The starting design is a 120-residue nanobody (VHH) modelled against a NIPSNAP family protein from Sphingomonas.

Target sequence: MAKITITDIIDAAPGRAAEVHKAYMDDYAPTARARGMELEQALISPPIYLTGQSNRLTFVWSVPDTAGFWKARLGGAGMPAVRGFWAKIAPLVVWRDRRAHEEAAAHV

Starting nanobody: QVQLQESGGGLVQAGGSLRLSCAASGSTSGIDFMGWYRQAPGKEREQVAGIVFGRLIIYADSVKGRFTISRDNDTVYLQMNSLKPEDTAVYYCAAFEIDRRTLEPSIEYWGQGTQVTVSS

All structures and binding outcomes here are computed predictions, not measurements. Numbering is sequential along each chain, with no antibody numbering scheme.

The nanobody sits against a helical stretch of the target. Its V52, F53 and L56 (CDR2) and I98 and L103 (CDR3) gather around target W70, while its F33, V52, F96 and P105 cover target L74. From the framework, Y37 hydrogen-bonds to the backbone of target L74, and W110 rests on target A77. There are two salt bridges, binder D61 to target K71 and binder E104 to target R73. Each round mutates the best design so far, called the parent.

## Round 1: I58Y/F96M/L103R

For the binder carrying I58Y/F96M/L103R, predicted association with the target is on par with the parent. In CDR2, Y58 keeps target K71 and trades A67 for L74. In CDR3, M96 holds target A77 but lets go of L74, and R103 loses target F69 while keeping W70 and the backbone hydrogen bond to R73. Binder Q47 gains a hydrogen bond to the target K71 backbone, and binder L56 slips off target W70. Gains and losses may simply cancel, and the parent stays.

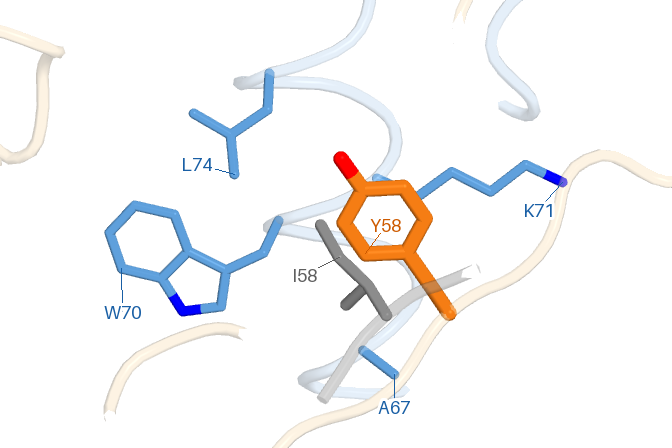
I58Y beside target A67, W70, K71 and L74, with the old side chain in gray, the new one in orange and target residues in blue. Each close-up shows one of several predicted models, with close polar atoms joined by dashes; only those that persist from model to model count as bonds in the text.

## Round 2: I58D

I58D comes with a predicted loss in complex formation. The parent's isoleucine lies against target A67 and K71, but with aspartate the model finds no reliable pose. A nearby lysine might seem to invite an acid. My inference is that this spot needs nonpolar bulk, and that a short carboxylate is costly to bury here. The mutation is dropped.

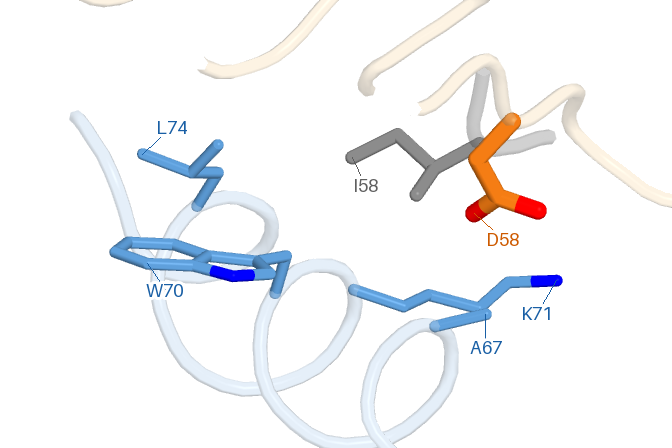
I58D with target A67, W70, K71 and L74.

## Round 3: T102N

After T102N, the binder is expected to match the parent's affinity. This CDR3 threonine only grazes target R73 and R98, and the asparagine makes a backbone hydrogen bond with R73. One polar contact at the rim may do little more than replace a bond to water. The parent is unchanged.

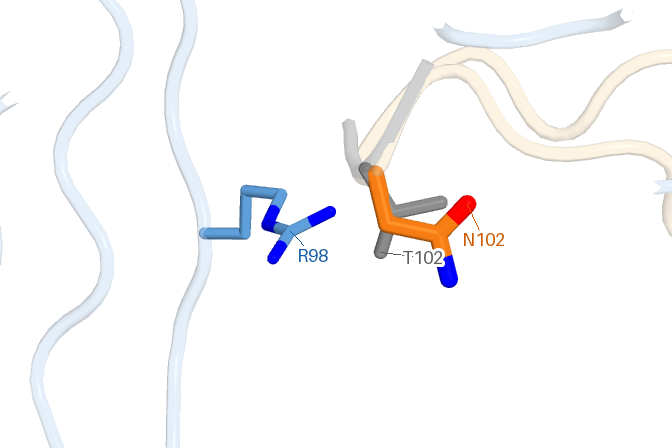
T102N next to target R98.

## Round 4: F53S/Y59F

With F53S/Y59F, both in CDR2, association is computed to be level with the parent. Serine gives up the contact F53 had with target W70, which suggests this ring is dispensable while other residues cover the tryptophan. Position 59 hydrogen-bonds to target K71 through its backbone, so the bond survives removal of the hydroxyl. Neither mutation is kept.

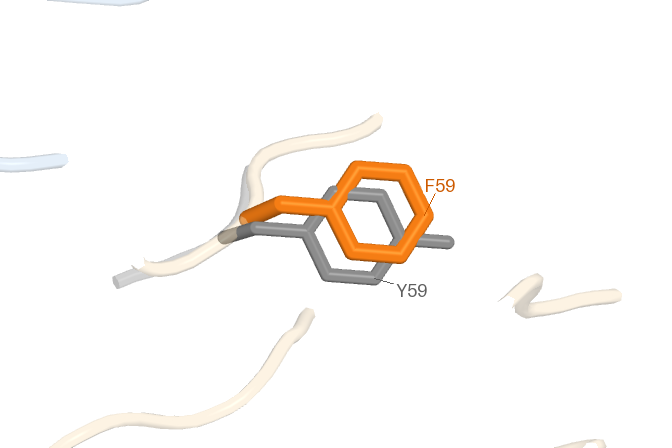
Y59F, with no target residue close enough to be drawn.

## Round 5: F33Q/Y59W/L103I

The predicted consequence of F33Q/Y59W/L103I is weaker complex formation. In the parent, F33 in CDR1 touches target L74, Y59 makes its backbone bond to target K71, and L103 lies on target F69 and W70. The mutant has no trustworthy pose to compare. Putting a polar amide against a leucine could hurt, as could the larger ring at 59 or the altered branching at 103, but the blame cannot be assigned. All three are discarded.

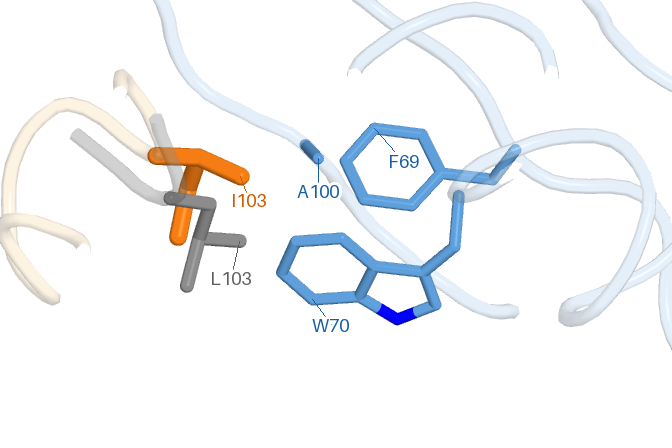
L103I near target F69, W70 and A100.

## Round 6: S106M

After S106M, modelled affinity stays about where the parent's is. Neither serine nor methionine makes a lasting target contact from this CDR3 position, so in this pose the extra hydrophobic length has nothing to work on. The parent stands.

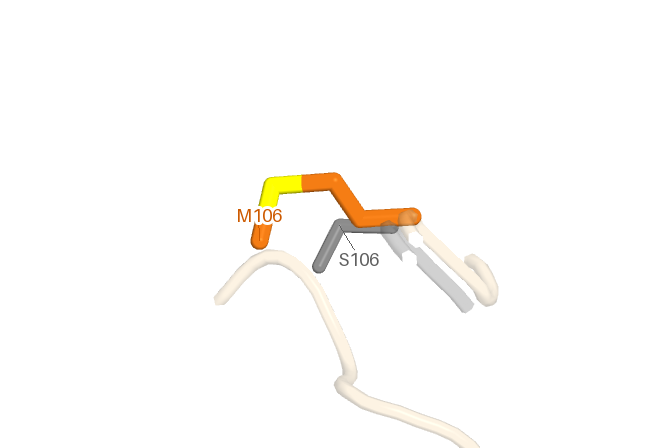
S106M, with no target residue within drawing range.

## Round 7: E104A

For the E104A binder, predicted association is comparable to the parent's. The CDR3 glutamate lies along target R73 and forms a salt bridge with it, whereas alanine hardly reaches the arginine. The bridge apparently contributes little on balance, as is common when both charges can be solvated instead. The mutation is not taken forward.

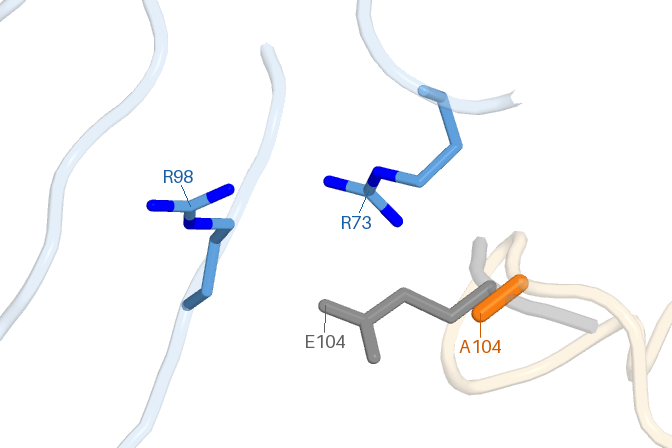
E104A with target R73 and R98.

## Round 8: R101Y

R101Y makes no appreciable difference to predicted complex formation. The CDR3 arginine brushes D97 and R98 on a target strand, and the tyrosine brushes target R99. Neither is well engaged, which probably explains why exchanging a charge for a ring matters so little. The parent keeps R101.

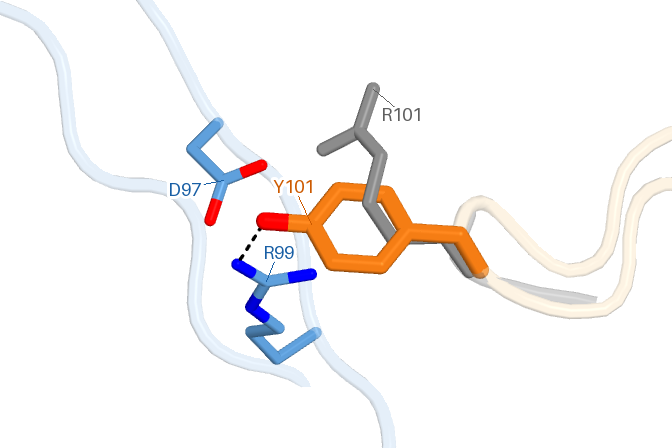
R101Y near target D97 and R99.

## Round 9: E104A/P105W/S106M

After E104A/P105W/S106M, the binder is predicted to show a large gain in affinity over the parent. CDR3 now meets the target differently. Position 104 leaves target R73 for the strand, where the alanine makes a backbone hydrogen bond with R96 and packs against D97. W105 gives up the proline's contact with target L74 and only skims R73 and R96, while M106 moves in against target R73 and L74. Binder R101 adds a backbone hydrogen bond to target R99, and binder T102 bonds to target D97. Outside the loop, binder Q47 gains target L74 and binder I58 loses target A67.

E104A and S106M were each neutral alone, and P105W is not tested alone. Removing proline may free the loop to lie along the strand and bring methionine into reach, but the credit belongs to the combination. It becomes the parent.

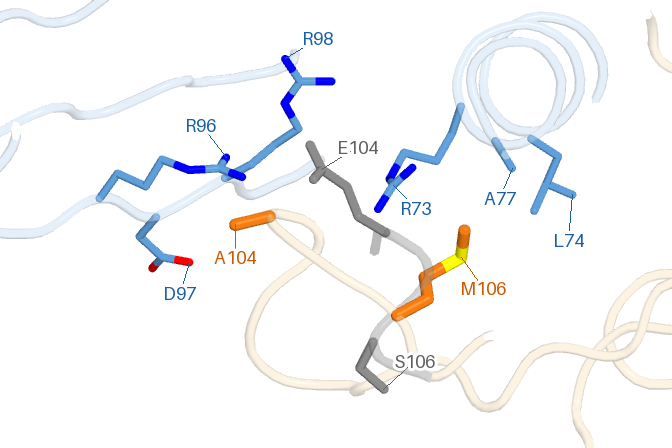
E104A and S106M, with the old binder laid onto the new pose, among target R73, L74, A77, R96, D97 and R98.

## Round 10: F53L/A104I/M106E

For the binder carrying F53L/A104I/M106E, association is predicted to be less favorable than the parent's. L53 keeps only a glancing contact with target W70. I104 spreads across target R96, D97 and R98 but loses the backbone bond to R96. E106 replaces packing on target R73 and L74 with a salt bridge to R73. Binder Q47 also comes away from target L74 and G75.

Serine at 53 was tolerated in round 4, so I suspect the CDR3 changes: a branched residue may disturb the fit to the strand, and a charge may be a poor substitute for methionine's packing. Neither is isolated, and the set is dropped.

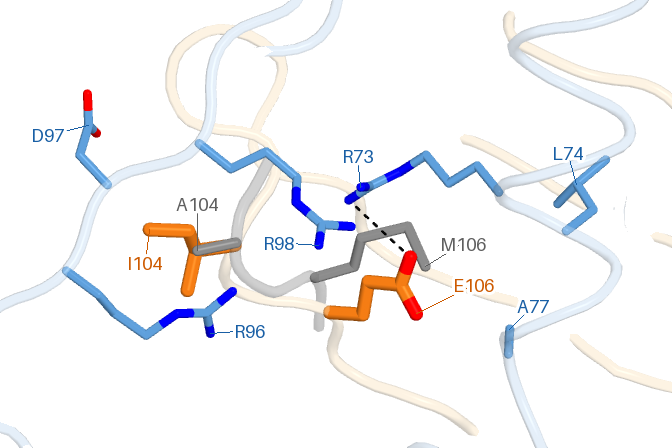
A104I and M106E with target R73, L74, A77, R96, D97 and R98.

## Round 11: F33L/T102N

F33L/T102N brings a predicted gain in complex formation. Leucine at 33 reaches target W70 as well as the L74 that phenylalanine touched. At 102, threonine's hydrogen bond to target D97 gives way to bonds with the target backbone at R96 and R98, plus packing on D97. Nearby, binder A104 shifts its packing from target D97 to R96, and binder M106 loses target L74.

An amide can both donate and accept hydrogen bonds, which suits an exposed strand backbone. T102N was neutral in round 3, but the loop was not yet engaged with the strand. Either mutation could supply the gain here, and both join the parent.

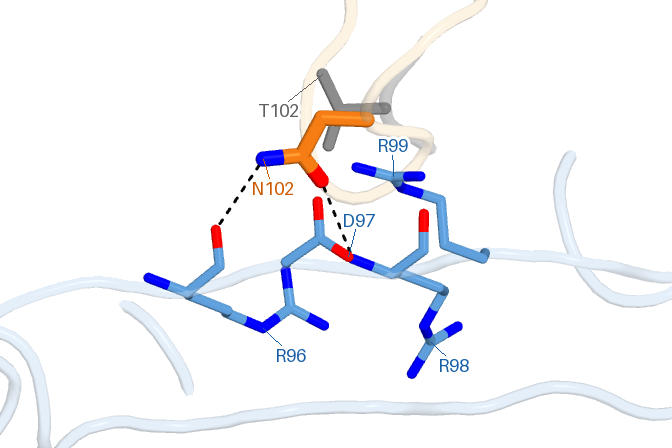
T102N alongside target R96, D97, R98 and R99.

## Round 12: L33V/V52I/F96Y

After L33V/V52I/F96Y, expected affinity is much the same as the parent's. The shorter V33 keeps target L74 but loses W70, while the longer I52 keeps target W70 and adds L74, so one may compensate for the other. Binder Y96 covers target L74 and A77 just as phenylalanine does. The patch seems to accept conservative swaps, though none is retained.

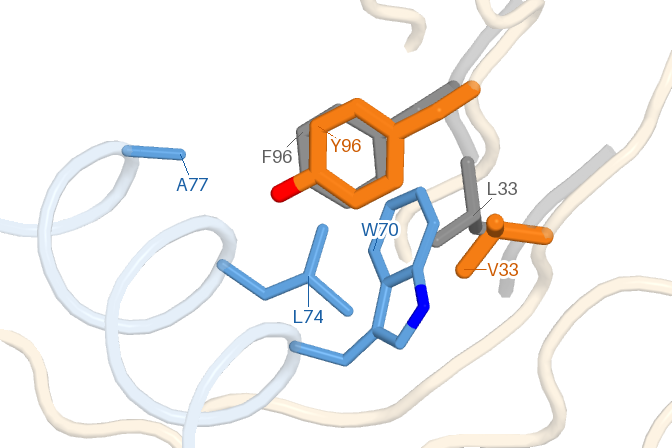
F96Y and L33V with target W70, L74 and A77.

## Round 13: I58F

For the binder carrying I58F, predicted association is favored over the parent. Isoleucine now lies on target W70 and K71, and phenylalanine keeps both while extending to L74. Binder Q47 gains a hydrogen bond to the target K71 backbone, and binder M106 and W110 pick up target L74 and A77, respectively. Binder L33 and Q47 give up target L74, and binder Y37 leaves target G78.

A broad nonpolar ring plausibly fills the space along this helix better, consistent with the loss for aspartate. Tyrosine also reached target L74 in round 1 with no net gain, but it came with two other mutations on an earlier parent. I58F is carried forward.

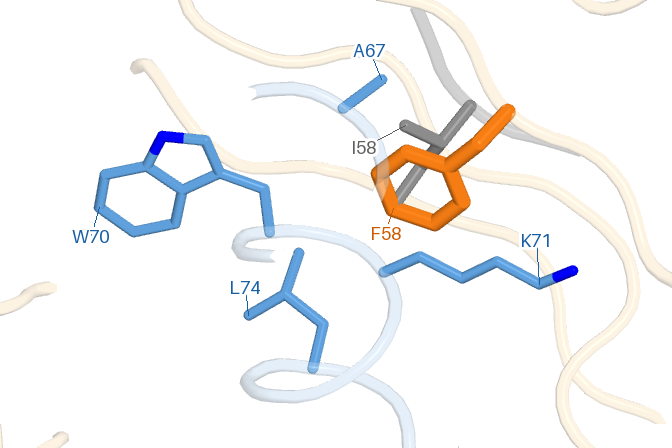
I58F beside target A67, W70, K71 and L74.

## Round 14: I107K

I107K leaves predicted complex formation essentially unchanged. Although it follows M106 in CDR3, this position makes no persistent target contact as either isoleucine or lysine, so the charge probably stays in solvent. The parent is retained.

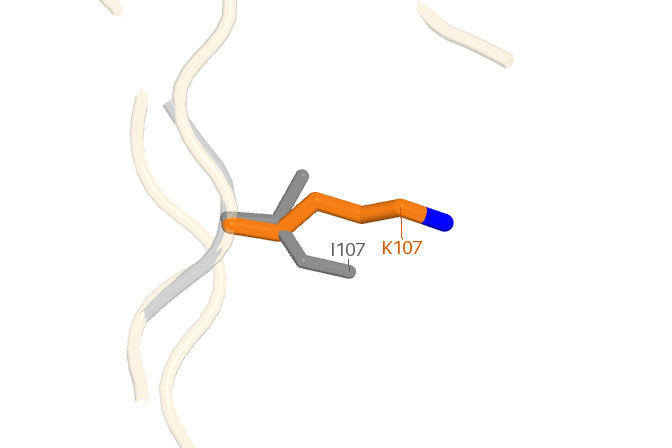
I107K, with no target residue near enough to show.

## Round 15: L33R

After L33R, the binder is expected to lose affinity relative to the parent. Arginine touches both target W70 and L74, where leucine now touches only W70, but it brings a charge into a nonpolar patch. Binder F53 loses target W70, and binder K64 ends up near the like-charged target K71. These costs plausibly outweigh the added packing and a new hydrogen bond from binder N102 to target D97. Leucine stays.

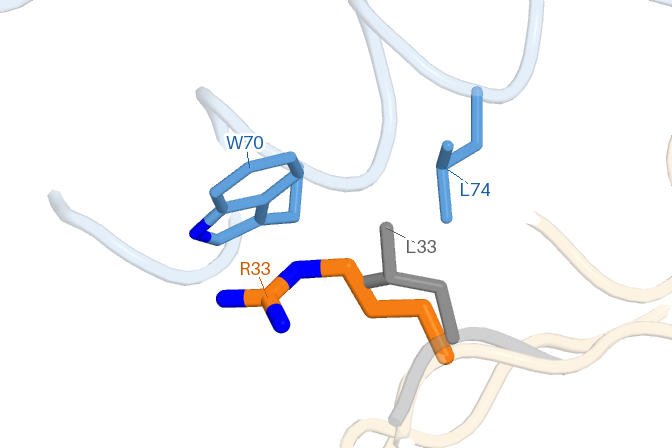
L33R with target W70 and L74.

## Round 16: G54N/I57T

With G54N/I57T in CDR2, modelled association is on par with the parent. Position 54 stays clear of the target, and T57 makes only a faint contact with target A67, where isoleucine made none. Binder F58 loses target L74 without an evident penalty, so that contact alone may not explain round 13. Neither mutation is adopted.

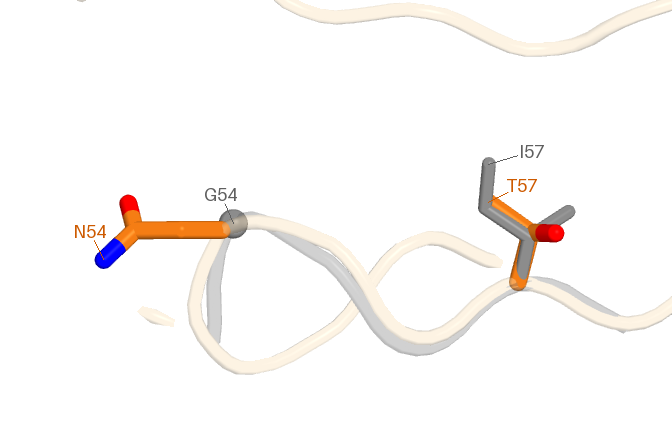
I57T and G54N, with no target residue close enough to appear.

## Round 17: G30S/I57T/E108D

For G30S/I57T/E108D, the predicted effect on complex formation is negligible. Position 30 in CDR1 remains off the interface, and T57 again just grazes target A67. In CDR3, the parent's E108 lies on target A77 and forms a salt bridge with target R83. The shorter aspartate keeps the bridge but loses the packing, while binder Y37 regains target G78. The parent stays.

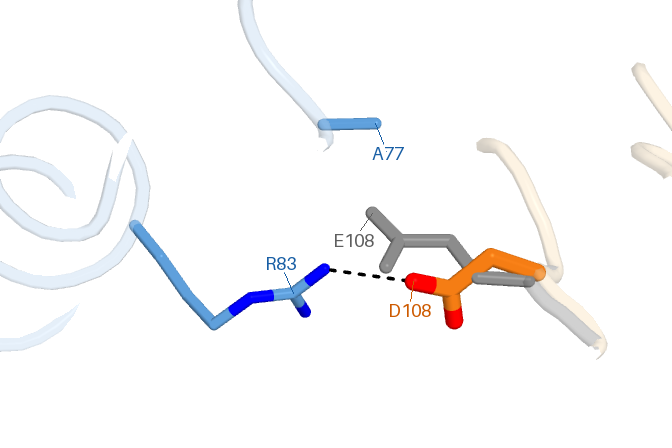
E108D with target A77 and R83.

## What the target wants

The best design is the one from round 13, carrying F33L/I58F/T102N/E104A/P105W/S106M. It has a confidently modelled interface and is predicted to bind far better than the start.

Final nanobody: QVQLQESGGGLVQAGGSLRLSCAASGSTSGIDLMGWYRQAPGKEREQVAGIVFGRLIFYADSVKGRFTISRDNDTVYLQMNSLKPEDTAVYYCAAFEIDRRNLAWMIEYWGQGTQVTVSS

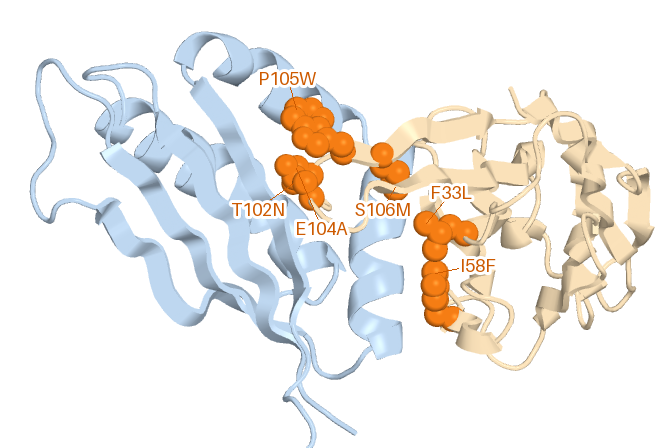
The whole final complex, with the target in pale blue, the binder in pale orange and side chains that differ from the start as orange spheres.

The predictions favor nonpolar cover for the target helix around W70, K71, L74 and A77. On the binder, that means phenylalanine at 58, a hydrophobic residue such as leucine at 33, and support from V52, F96, I98 and W110. Binder Y37, Q47 and Y59 add hydrogen bonds along the same helix.

They also favor a CDR3 that reaches the target strand from R96 to R99. In the best design, binder R101, N102 and L103 hydrogen-bond to that strand, a small A104 sits against it, and M106 lies on target R73 and L74. Treat A104, W105 and M106 as a unit, since their predicted benefit appears only together. Binder E108 pairs with target R83, and aspartate can do the same, while binder positions 30, 54, 57 and 107 look permissive.

The models argue against charges in the nonpolar patch, specifically aspartate at binder 58 and arginine at binder 33. Bulk at 104 combined with an acid at 106 is also suspect. Although the target site is rich in arginine, the predictions give little reason to sacrifice packing or backbone hydrogen bonds for a salt bridge to its R73.